# Fitting an antibody to ribosomal protein bS18

How can one binding surface suit both greasy and charged side chains? This site on Streptomyces small ribosomal subunit protein bS18 places methionine, leucine and proline near an aspartate and an arginine. An antibody Fv must cover the nonpolar groups while giving the charged ones partners or access to water.

Target sequence: MPRRQIPHKPLKSRPNPLDTAGITYIDYKDTDLLRKFISDRGKIRSRRVTRVSAQQQRQLATAIKNAREMALLPHGPR

Starting Fv: VH: EVTLKESGPALVKPTQTLTLTCTFSGFSLSTDGAVVGWIRQPPGKALEWLANIIFKDIKRYNPSLKNRLTISKDTSKNQVVLTMTNMDPVDTATYYCARIEDLYLTVWGQGTMVTVSS VL: DIQMTQSPSSLSASVGDRVTITCLASEDVYAEVAWYQQKPGKAPKLLIWAADNLESGVPSRFSGSGSGTDYTLTISSLQPEDFATYYCQQHYFSKTTFGGGTKVEIK

In silico complex, binder last:
Amino acid sequence: MPRRQIPHKPLKSRPNPLDTAGITYIDYKDTDLLRKFISDRGKIRSRRVTRVSAQQQRQLATAIKNAREMALLPHGPR
Amino acid sequence: EVTLKESGPALVKPTQTLTLTCTFSGFSLSTDGAVVGWIRQPPGKALEWLANIIFKDIKRYNPSLKNRLTISKDTSKNQVVLTMTNMDPVDTATYYCARIEDLYLTVWGQGTMVTVSS
Amino acid sequence: DIQMTQSPSSLSASVGDRVTITCLASEDVYAEVAWYQQKPGKAPKLLIWAADNLESGVPSRFSGSGSGTDYTLTISSLQPEDFATYYCQQHYFSKTTFGGGTKVEIK
Repeated sequence: MPRRQIPHKPLKSRPNPLDTAGITYIDYKDTDLLRKFISDRGKIRSRRVTRVSAQQQRQLATAIKNAREMALLPHGPR
Repeated sequence: EVTLKESGPALVKPTQTLTLTCTFSGFSLSTDGAVVGWIRQPPGKALEWLANIIFKDIKRYNPSLKNRLTISKDTSKNQVVLTMTNMDPVDTATYYCARIEDLYLTVWGQGTMVTVSS
Repeated sequence: DIQMTQSPSSLSASVGDRVTITCLASEDVYAEVAWYQQKPGKAPKLLIWAADNLESGVPSRFSGSGSGTDYTLTISSLQPEDFATYYCQQHYFSKTTFGGGTKVEIK
């Protein structure tokens, strides 16, 4: 006898975290924000994981680079 | 060789403003990525970060103390200045300045003991 | 605020002993951990950076390990000059925080 499952939140509709937070400008000095988009290997996470727009992804990458140049983030792990 | 040395009063009265100067040599705050920070340690207790000043005058403060702290630099004198307002006996500590590289405190000054009492 | 809980707070050991000091972060700090040694009346000295990298000039008997929330400093064979207080630090979050320290004393 098949059991009817109770619907869960749709998995495919994970919101854009920058839009949800109302973030329109990605400040390179906000390192706590930037760290959320950096992997354990020190690279920006792929867009599949970050779920931000292509433009936002480029803005994050630029902000992370700037933060490292300004000594707000380390240049790399190991 | 990189060195840093703290200077300032050994005794401060409650409510007064503390001003500490870090004089350093062997590097310049005009160099890209240069960072100097301040850390304190109450007698027999753990280290507490206070503030950093970074190349191009970017400043970071411990949020627990940000209303009381001001950090500034004089690049031509190789000095960093920390000001802490409304001193209280709980602020009695050894105050250190340090060079920071990739967020690590790689070289420390010898520290200066500041006692806050009537 | 992220808490760094060091254990033990103190220990007694003999020269030649293997000493292990643990630091537990309240959240993942992604190996952004440093270890410092402080002798009485002196400033701290950097030993380990990025959880497991030995700072230049630090003896090879010191090593670091860990990931996630659990980090360890190990002294493989304790020497007389190693009796000191050791601190961990996380700098993953913008408010960098230190552990409470571990005092290593002569037995």

All structures here are models, and each verdict on whether binding strengthens, weakens or holds is computed rather than measured. Numbering is sequential along each chain, with no antibody scheme. Each candidate is built on and compared with the template, the best design so far.

## Around target T31, D32 and R35

The first candidate combines heavy-chain R to M at position 60 with light-chain Y to E at position 92, and predicted affinity falls sharply. In the template, heavy-chain R60 hydrogen-bonds to target T31 and rests against target L72, while light-chain Y92 lies against target R35 and hydrogen-bonds with it. The candidate has no reliable bound model, so which loss matters is unclear.

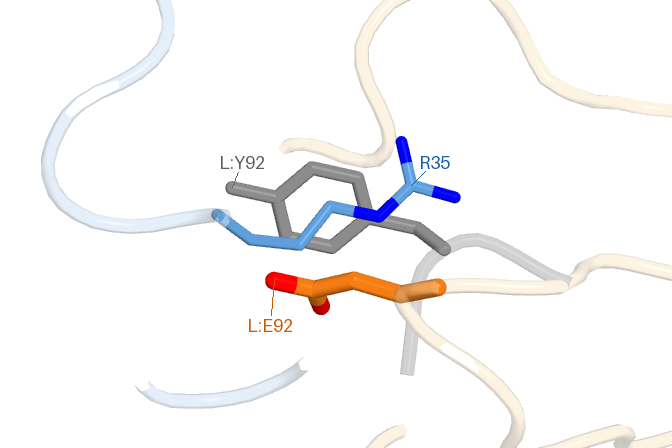
Light-chain Y to E at position 92 is overlaid on the template's pose near target R35, with the old side chain gray, the new one orange and target residues blue. The close-ups each come from a single predicted structure, whose polar contacts are dashed; some don't hold up in repeat predictions, and the text doesn't count them.

With heavy-chain R to S at position 60 and light-chain A to K at position 31, predicted affinity is about unchanged. Serine gives up target T31 and L72, and light-chain position 31 has no lasting contact before or after. Light-chain W49 gains a contact with target R78, which may compensate. The arginine seems replaceable in this setting, but the template stays.

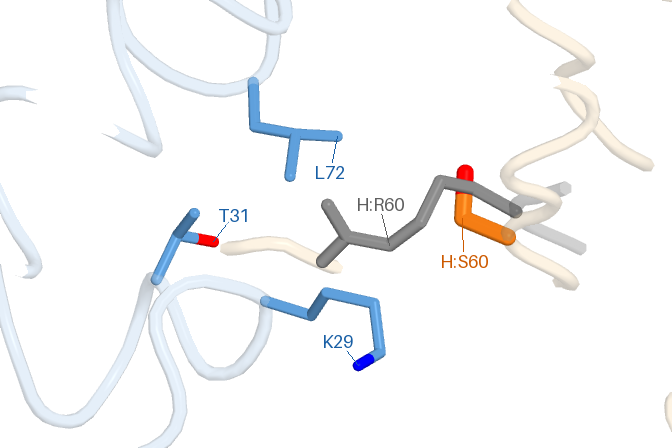
Heavy-chain R to S at position 60 is shown with target K29, T31 and L72.

Two light-chain mutations, H to W at position 91 and S to H at position 94, give a candidate predicted to bind far more weakly. Light-chain H91 normally hydrogen-bonds to target R35 through its backbone, and S94 to target D32 through both backbone and side chain. The larger rings may crowd this arrangement, though no dependable pose confirms it.

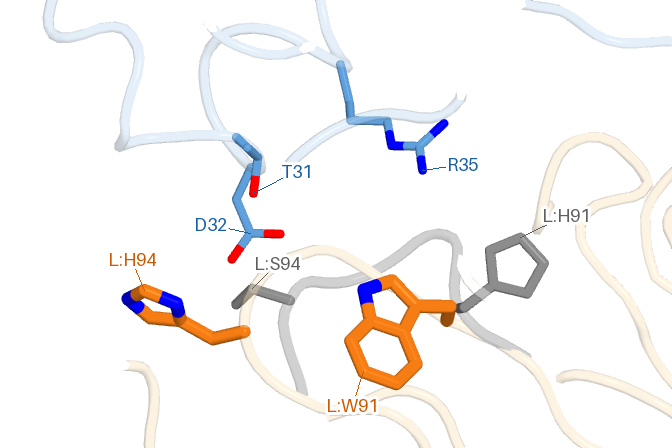
Light-chain H to W at position 91 and S to H at position 94 are overlaid near target T31, D32 and R35.

## The target stretch from E69 to P74

Heavy-chain D to K at position 32 comes with heavy-chain I to V at position 54, and predicted affinity rises. The aspartate has no steady partner, whereas the lysine grazes target E69. Valine trades isoleucine's packing against target L72 for glancing contact with M70, A71 and L72, and light-chain Y92 loses its hydrogen bond to the target R35 backbone. A positive charge near a glutamate plausibly helps, but neither mutation is tested alone. Both enter the template.

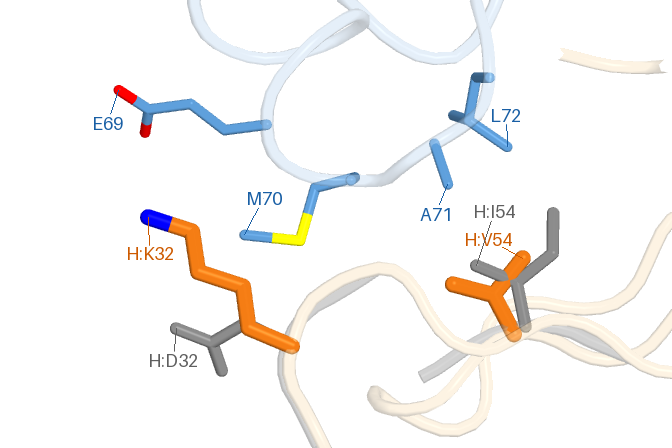
Heavy-chain D to K at position 32 and I to V at position 54 appear with target E69, M70, A71 and L72.

Pairing heavy-chain L to Q at position 103 with light-chain H to Y at position 91 leaves predicted affinity roughly level. Glutamine exchanges leucine's packing against target P74 for a hydrogen bond to the target A71 backbone. At light-chain position 91, the backbone bond to target R35 fades to a faint contact. Gains and losses may cancel, and neither mutation is kept.

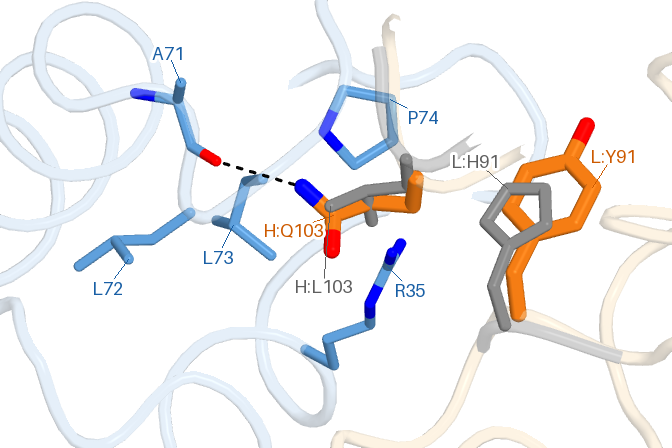
Heavy-chain L to Q at position 103 and light-chain H to Y at position 91 appear with target R35, A71 and P74.

A candidate with heavy-chain I to P at position 58 and light-chain F to L at position 93 is predicted to bind much more weakly. The template's isoleucine nestles against target Y28, M70 and L72, while the phenylalanine only brushes target D32. No convincing complex emerges. Proline restricts the backbone and lacks an amide hydrogen, so it may distort CDR-H2.

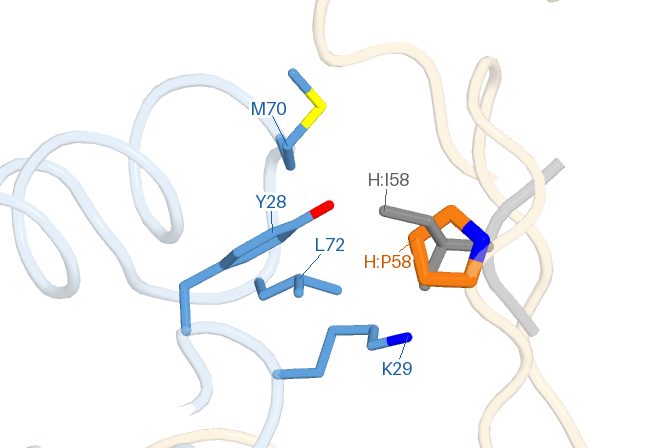
Heavy-chain I to P at position 58 is overlaid near target Y28, K29, M70 and L72.

## Charged and polar contacts

Next come heavy-chain R to Y at position 60 and light-chain Y to D at position 92, and predicted affinity falls steeply. The template's arginine now hydrogen-bonds to the target K29 backbone as well as T31, and its tyrosine still lies against target R35. The new pose is uncertain. An acid might seem a natural partner for target R35, but it cannot supply a ring's broad packing surface.

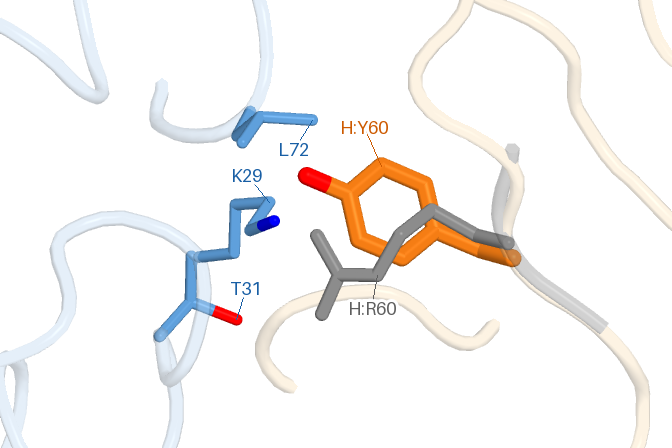
Heavy-chain R to Y at position 60 is overlaid near target K29, T31 and L72.

Mutating heavy-chain K to I at both position 32 and position 56 brings a large fall in predicted affinity. The first lysine skims target E69 and the second leans on target M70, but the isoleucines cannot be placed reliably. Losing positive charge near target E69 is one possible cause, and the stiffer, branched shape is another.

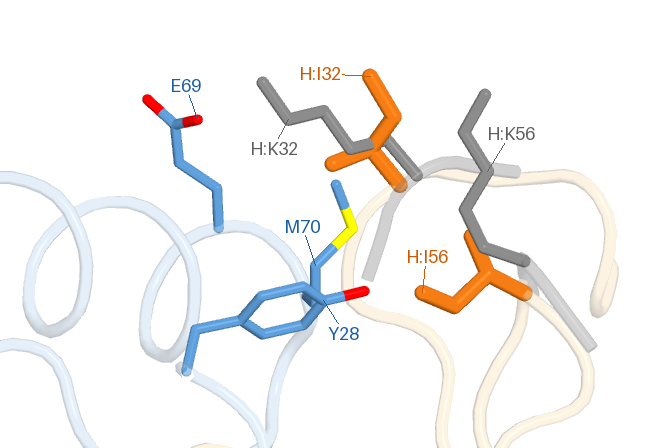
Heavy-chain K to I at positions 32 and 56 is shown with target Y28, E69 and M70.

With heavy-chain D to L at position 102 and light-chain S to K at position 94, the Fv is predicted to bind far more weakly. The aspartate sits against target P74 and hydrogen-bonds to target H75, while the serine bonds to target D32. Leucine's side chain cannot form hydrogen bonds, and lysine may be too long for serine's place. Without a trustworthy pose, both explanations remain tentative.

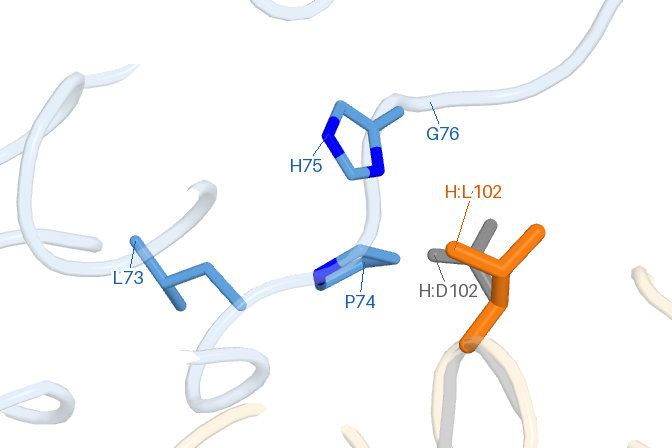
Heavy-chain D to L at position 102 is overlaid near target L73, P74, H75 and G76.

When heavy-chain R to L at position 60 joins light-chain Y to E at position 92, predicted affinity falls heavily. The template's contacts with target K29, T31, L72 and R35 give way to an unresolved complex. Since serine is tolerated at heavy-chain position 60 in an earlier candidate, suspicion rests more on replacing light-chain Y92 with an acid.

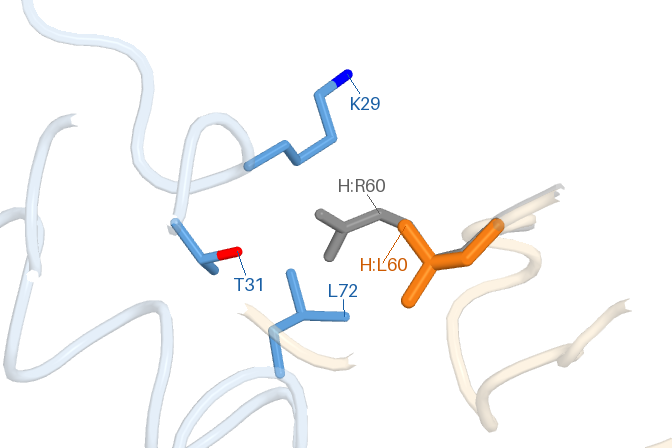
Heavy-chain R to L at position 60 is overlaid near target K29, T31 and L72.

## The nonpolar patch and its margins

Heavy-chain I to L at position 58, together with light-chain Y to Q at position 92, makes predicted binding much weaker. The original residues cover target Y28, M70 and L72 on one side and target R35 on the other, and the candidate's placement is unreliable. Leucine preserves nonpolar character while glutamine removes a ring, making the light-chain mutation the likelier cause.

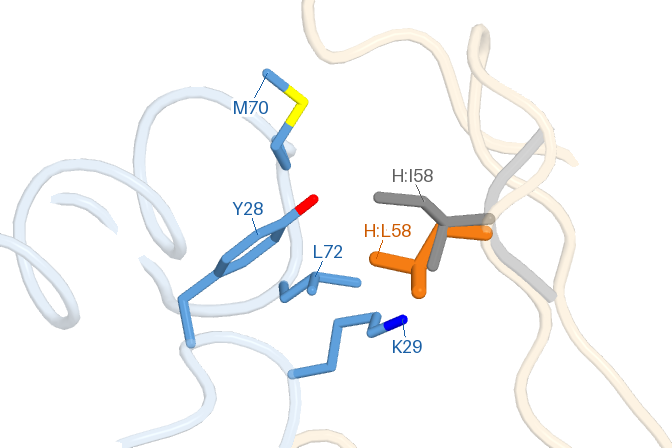
Heavy-chain I to L at position 58 is overlaid near target Y28, K29, M70 and L72.

After heavy-chain K to P at position 56 and I to W at position 58, predicted affinity falls a long way. Both original residues touch target M70, and the isoleucine also reaches target Y28 and L72. Proline may bend the loop and tryptophan may overfill the space, but no clear bound structure distinguishes these ideas.

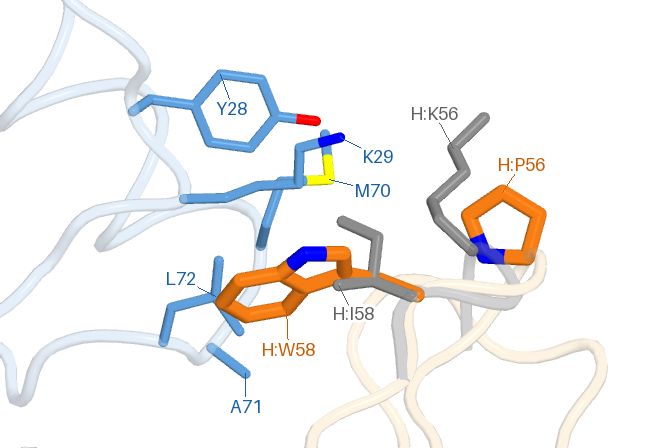
Heavy-chain K to P at position 56 and I to W at position 58 are overlaid near target Y28, M70 and L72.

The candidate carrying heavy-chain V to Y at position 54 and light-chain A to R at position 31 is predicted to bind more tightly. Where valine merely grazes the surface, tyrosine settles against target A71 and L72. Light-chain Y92 also regains its bond to the target R35 backbone. Light-chain position 31 still has no steady partner, so fuller packing by the new ring is the simplest inference, although the arginine may contribute indirectly. Both mutations are carried forward.

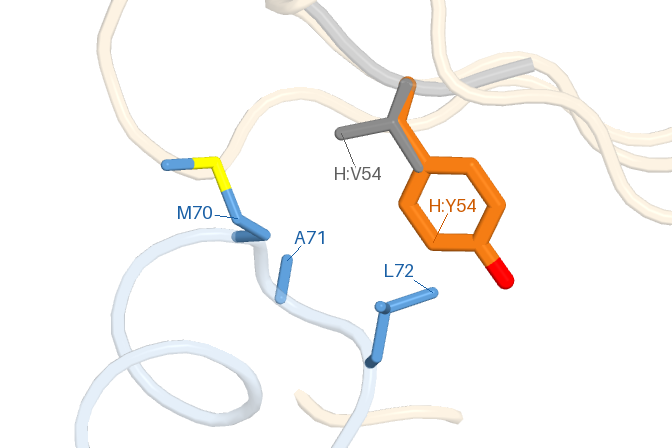
Heavy-chain V to Y at position 54 is shown with target M70, A71 and L72.

Combining heavy-chain D to N at position 102 with light-chain Y to E at position 30 makes predicted affinity fall sharply. The aspartate contacts target P74 and bonds to the target H75 backbone, while the tyrosine just reaches target D40. No pose is secure. The lost charge may matter, or the new glutamate may repel target D40.

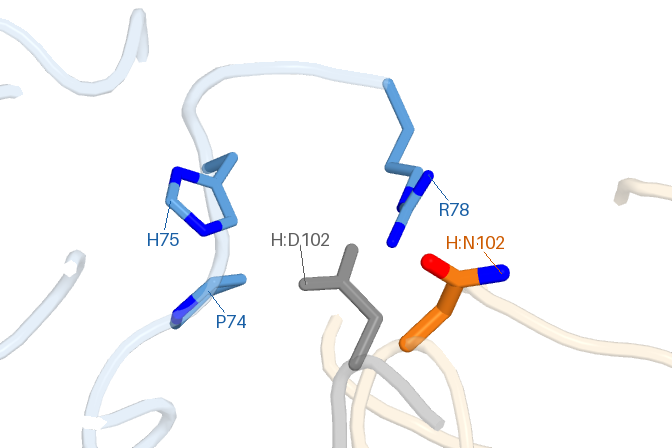
Heavy-chain D to N at position 102 is overlaid near target P74, H75 and R78.

Heavy-chain I to L at position 58 now accompanies light-chain H to Y at position 91, and predicted affinity rises. Leucine keeps target K29, M70 and L72 but loses Y28, and tyrosine retains only a slight contact with target R35 in place of the backbone bond. These contacts do not explain the gain. Both mutations join the template, and leucine's acceptance here further implicates the light-chain glutamine in its earlier pairing.

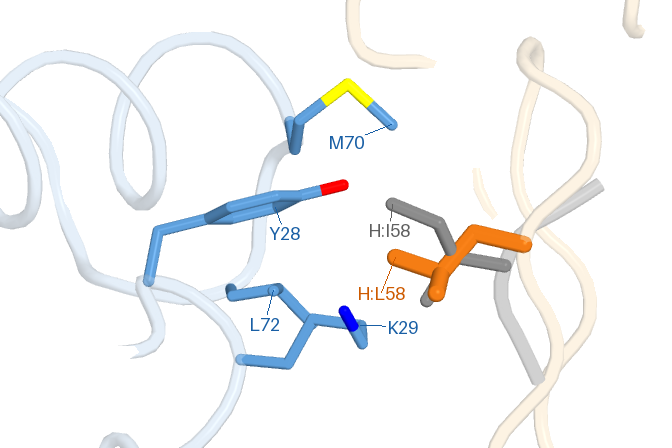
Heavy-chain I to L at position 58 is shown with target Y28, K29, M70 and L72.

## CDR-H3 against target P74

With heavy-chain D to L at position 102 and L to M at position 103, predicted affinity falls greatly. Position 102 loses its contact with target P74. The template's L103 spans target L72, L73 and P74, but methionine reaches only L72. Both positions thus let go of the target proline, a plausible reason for the decline.

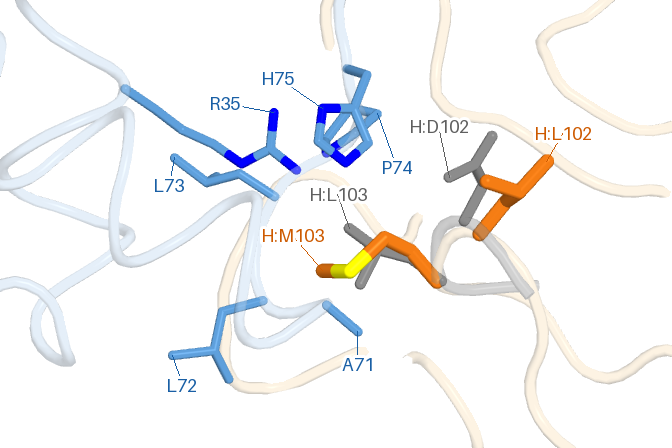
Heavy-chain D to L at position 102 and L to M at position 103 appear with target L72, L73, P74 and H75.

Heavy-chain Y to F at position 54 plus L to W at position 103 yields an Fv predicted to bind much more weakly. Its position on the target is undetermined. Phenylalanine keeps the ring that meets target A71 and L72, whereas tryptophan adds considerable bulk beside target L72, L73 and P74. Crowding seems likely, though the missing hydroxyl could also matter.

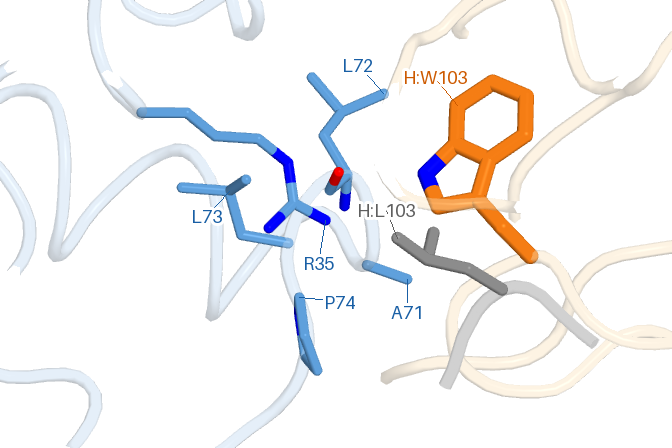
Heavy-chain L to W at position 103 is overlaid near target R35, L72, L73 and P74.

For heavy-chain D to E at position 102 with L to W at position 103, predicted affinity falls steeply. Both template residues lie against target P74, and their larger replacements give no credible pose. Keeping the negative charge is not enough in this pair. Tryptophan is the shared suspect with the preceding candidate, but is never tested alone.

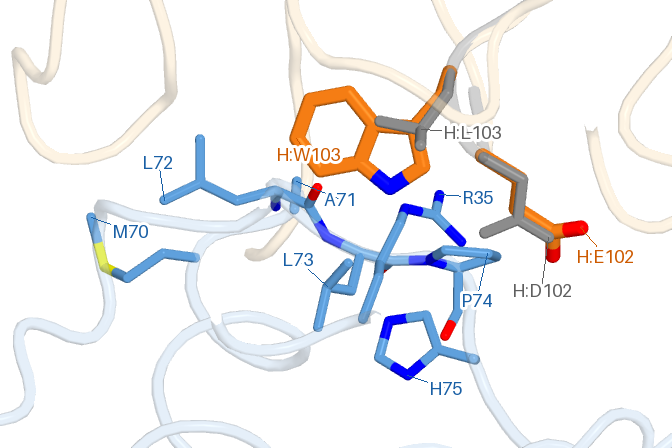
Heavy-chain D to E at position 102 and L to W at position 103 are overlaid near target L72, L73, P74 and H75.

## The whole interface

The best design is predicted to bind far more tightly than the start. It differs by heavy-chain K32, Y54 and L58, and light-chain R31 and Y91.

Its sequence: VH: EVTLKESGPALVKPTQTLTLTCTFSGFSLSTKGAVVGWIRQPPGKALEWLANIYFKDLKRYNPSLKNRLTISKDTSKNQVVLTMTNMDPVDTATYYCARIEDLYLTVWGQGTMVTVSS VL: DIQMTQSPSSLSASVGDRVTITCLASEDVYREVAWYQQKPGKAPKLLIWAADNLESGVPSRFSGSGSGTDYTLTISSLQPEDFATYYCQQYYFSKTTFGGGTKVEIK

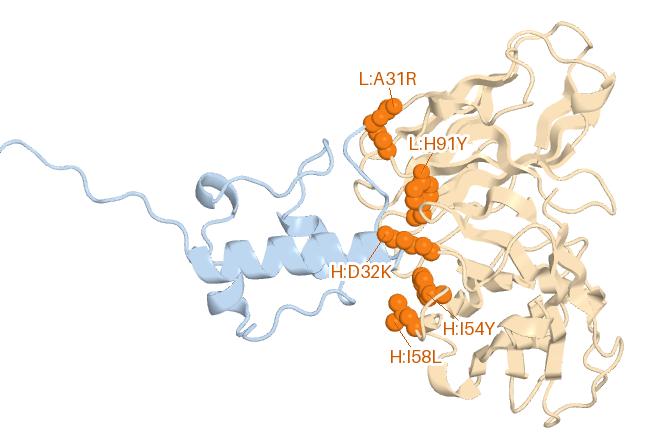
The final complex shows the target in pale blue and the binder in pale orange, with side chains that differ from the start as orange spheres.

The predictions favor a fitted, largely nonpolar cover over target M70 through P74. On the heavy chain, that means tyrosine at position 54, leucines at 58 and 103, F55 and K56 against target M70, and aspartate at 102 beside target P74. Lysine at heavy-chain position 32 may complement target E69, while heavy-chain R60, which bonds to target T31, appears more negotiable. On the light chain, E32 forms a salt bridge with target R35, aromatic Y92 lies against that same arginine, and small, polar S94 hydrogen-bonds to target D32.

Because the mutations come in pairs, the warnings are provisional. The predictions disfavor proline in CDR-H2, tryptophan at heavy-chain position 58 or 103, replacement of heavy-chain D102, acids or glutamine at light-chain position 92, and large side chains at light-chain position 94.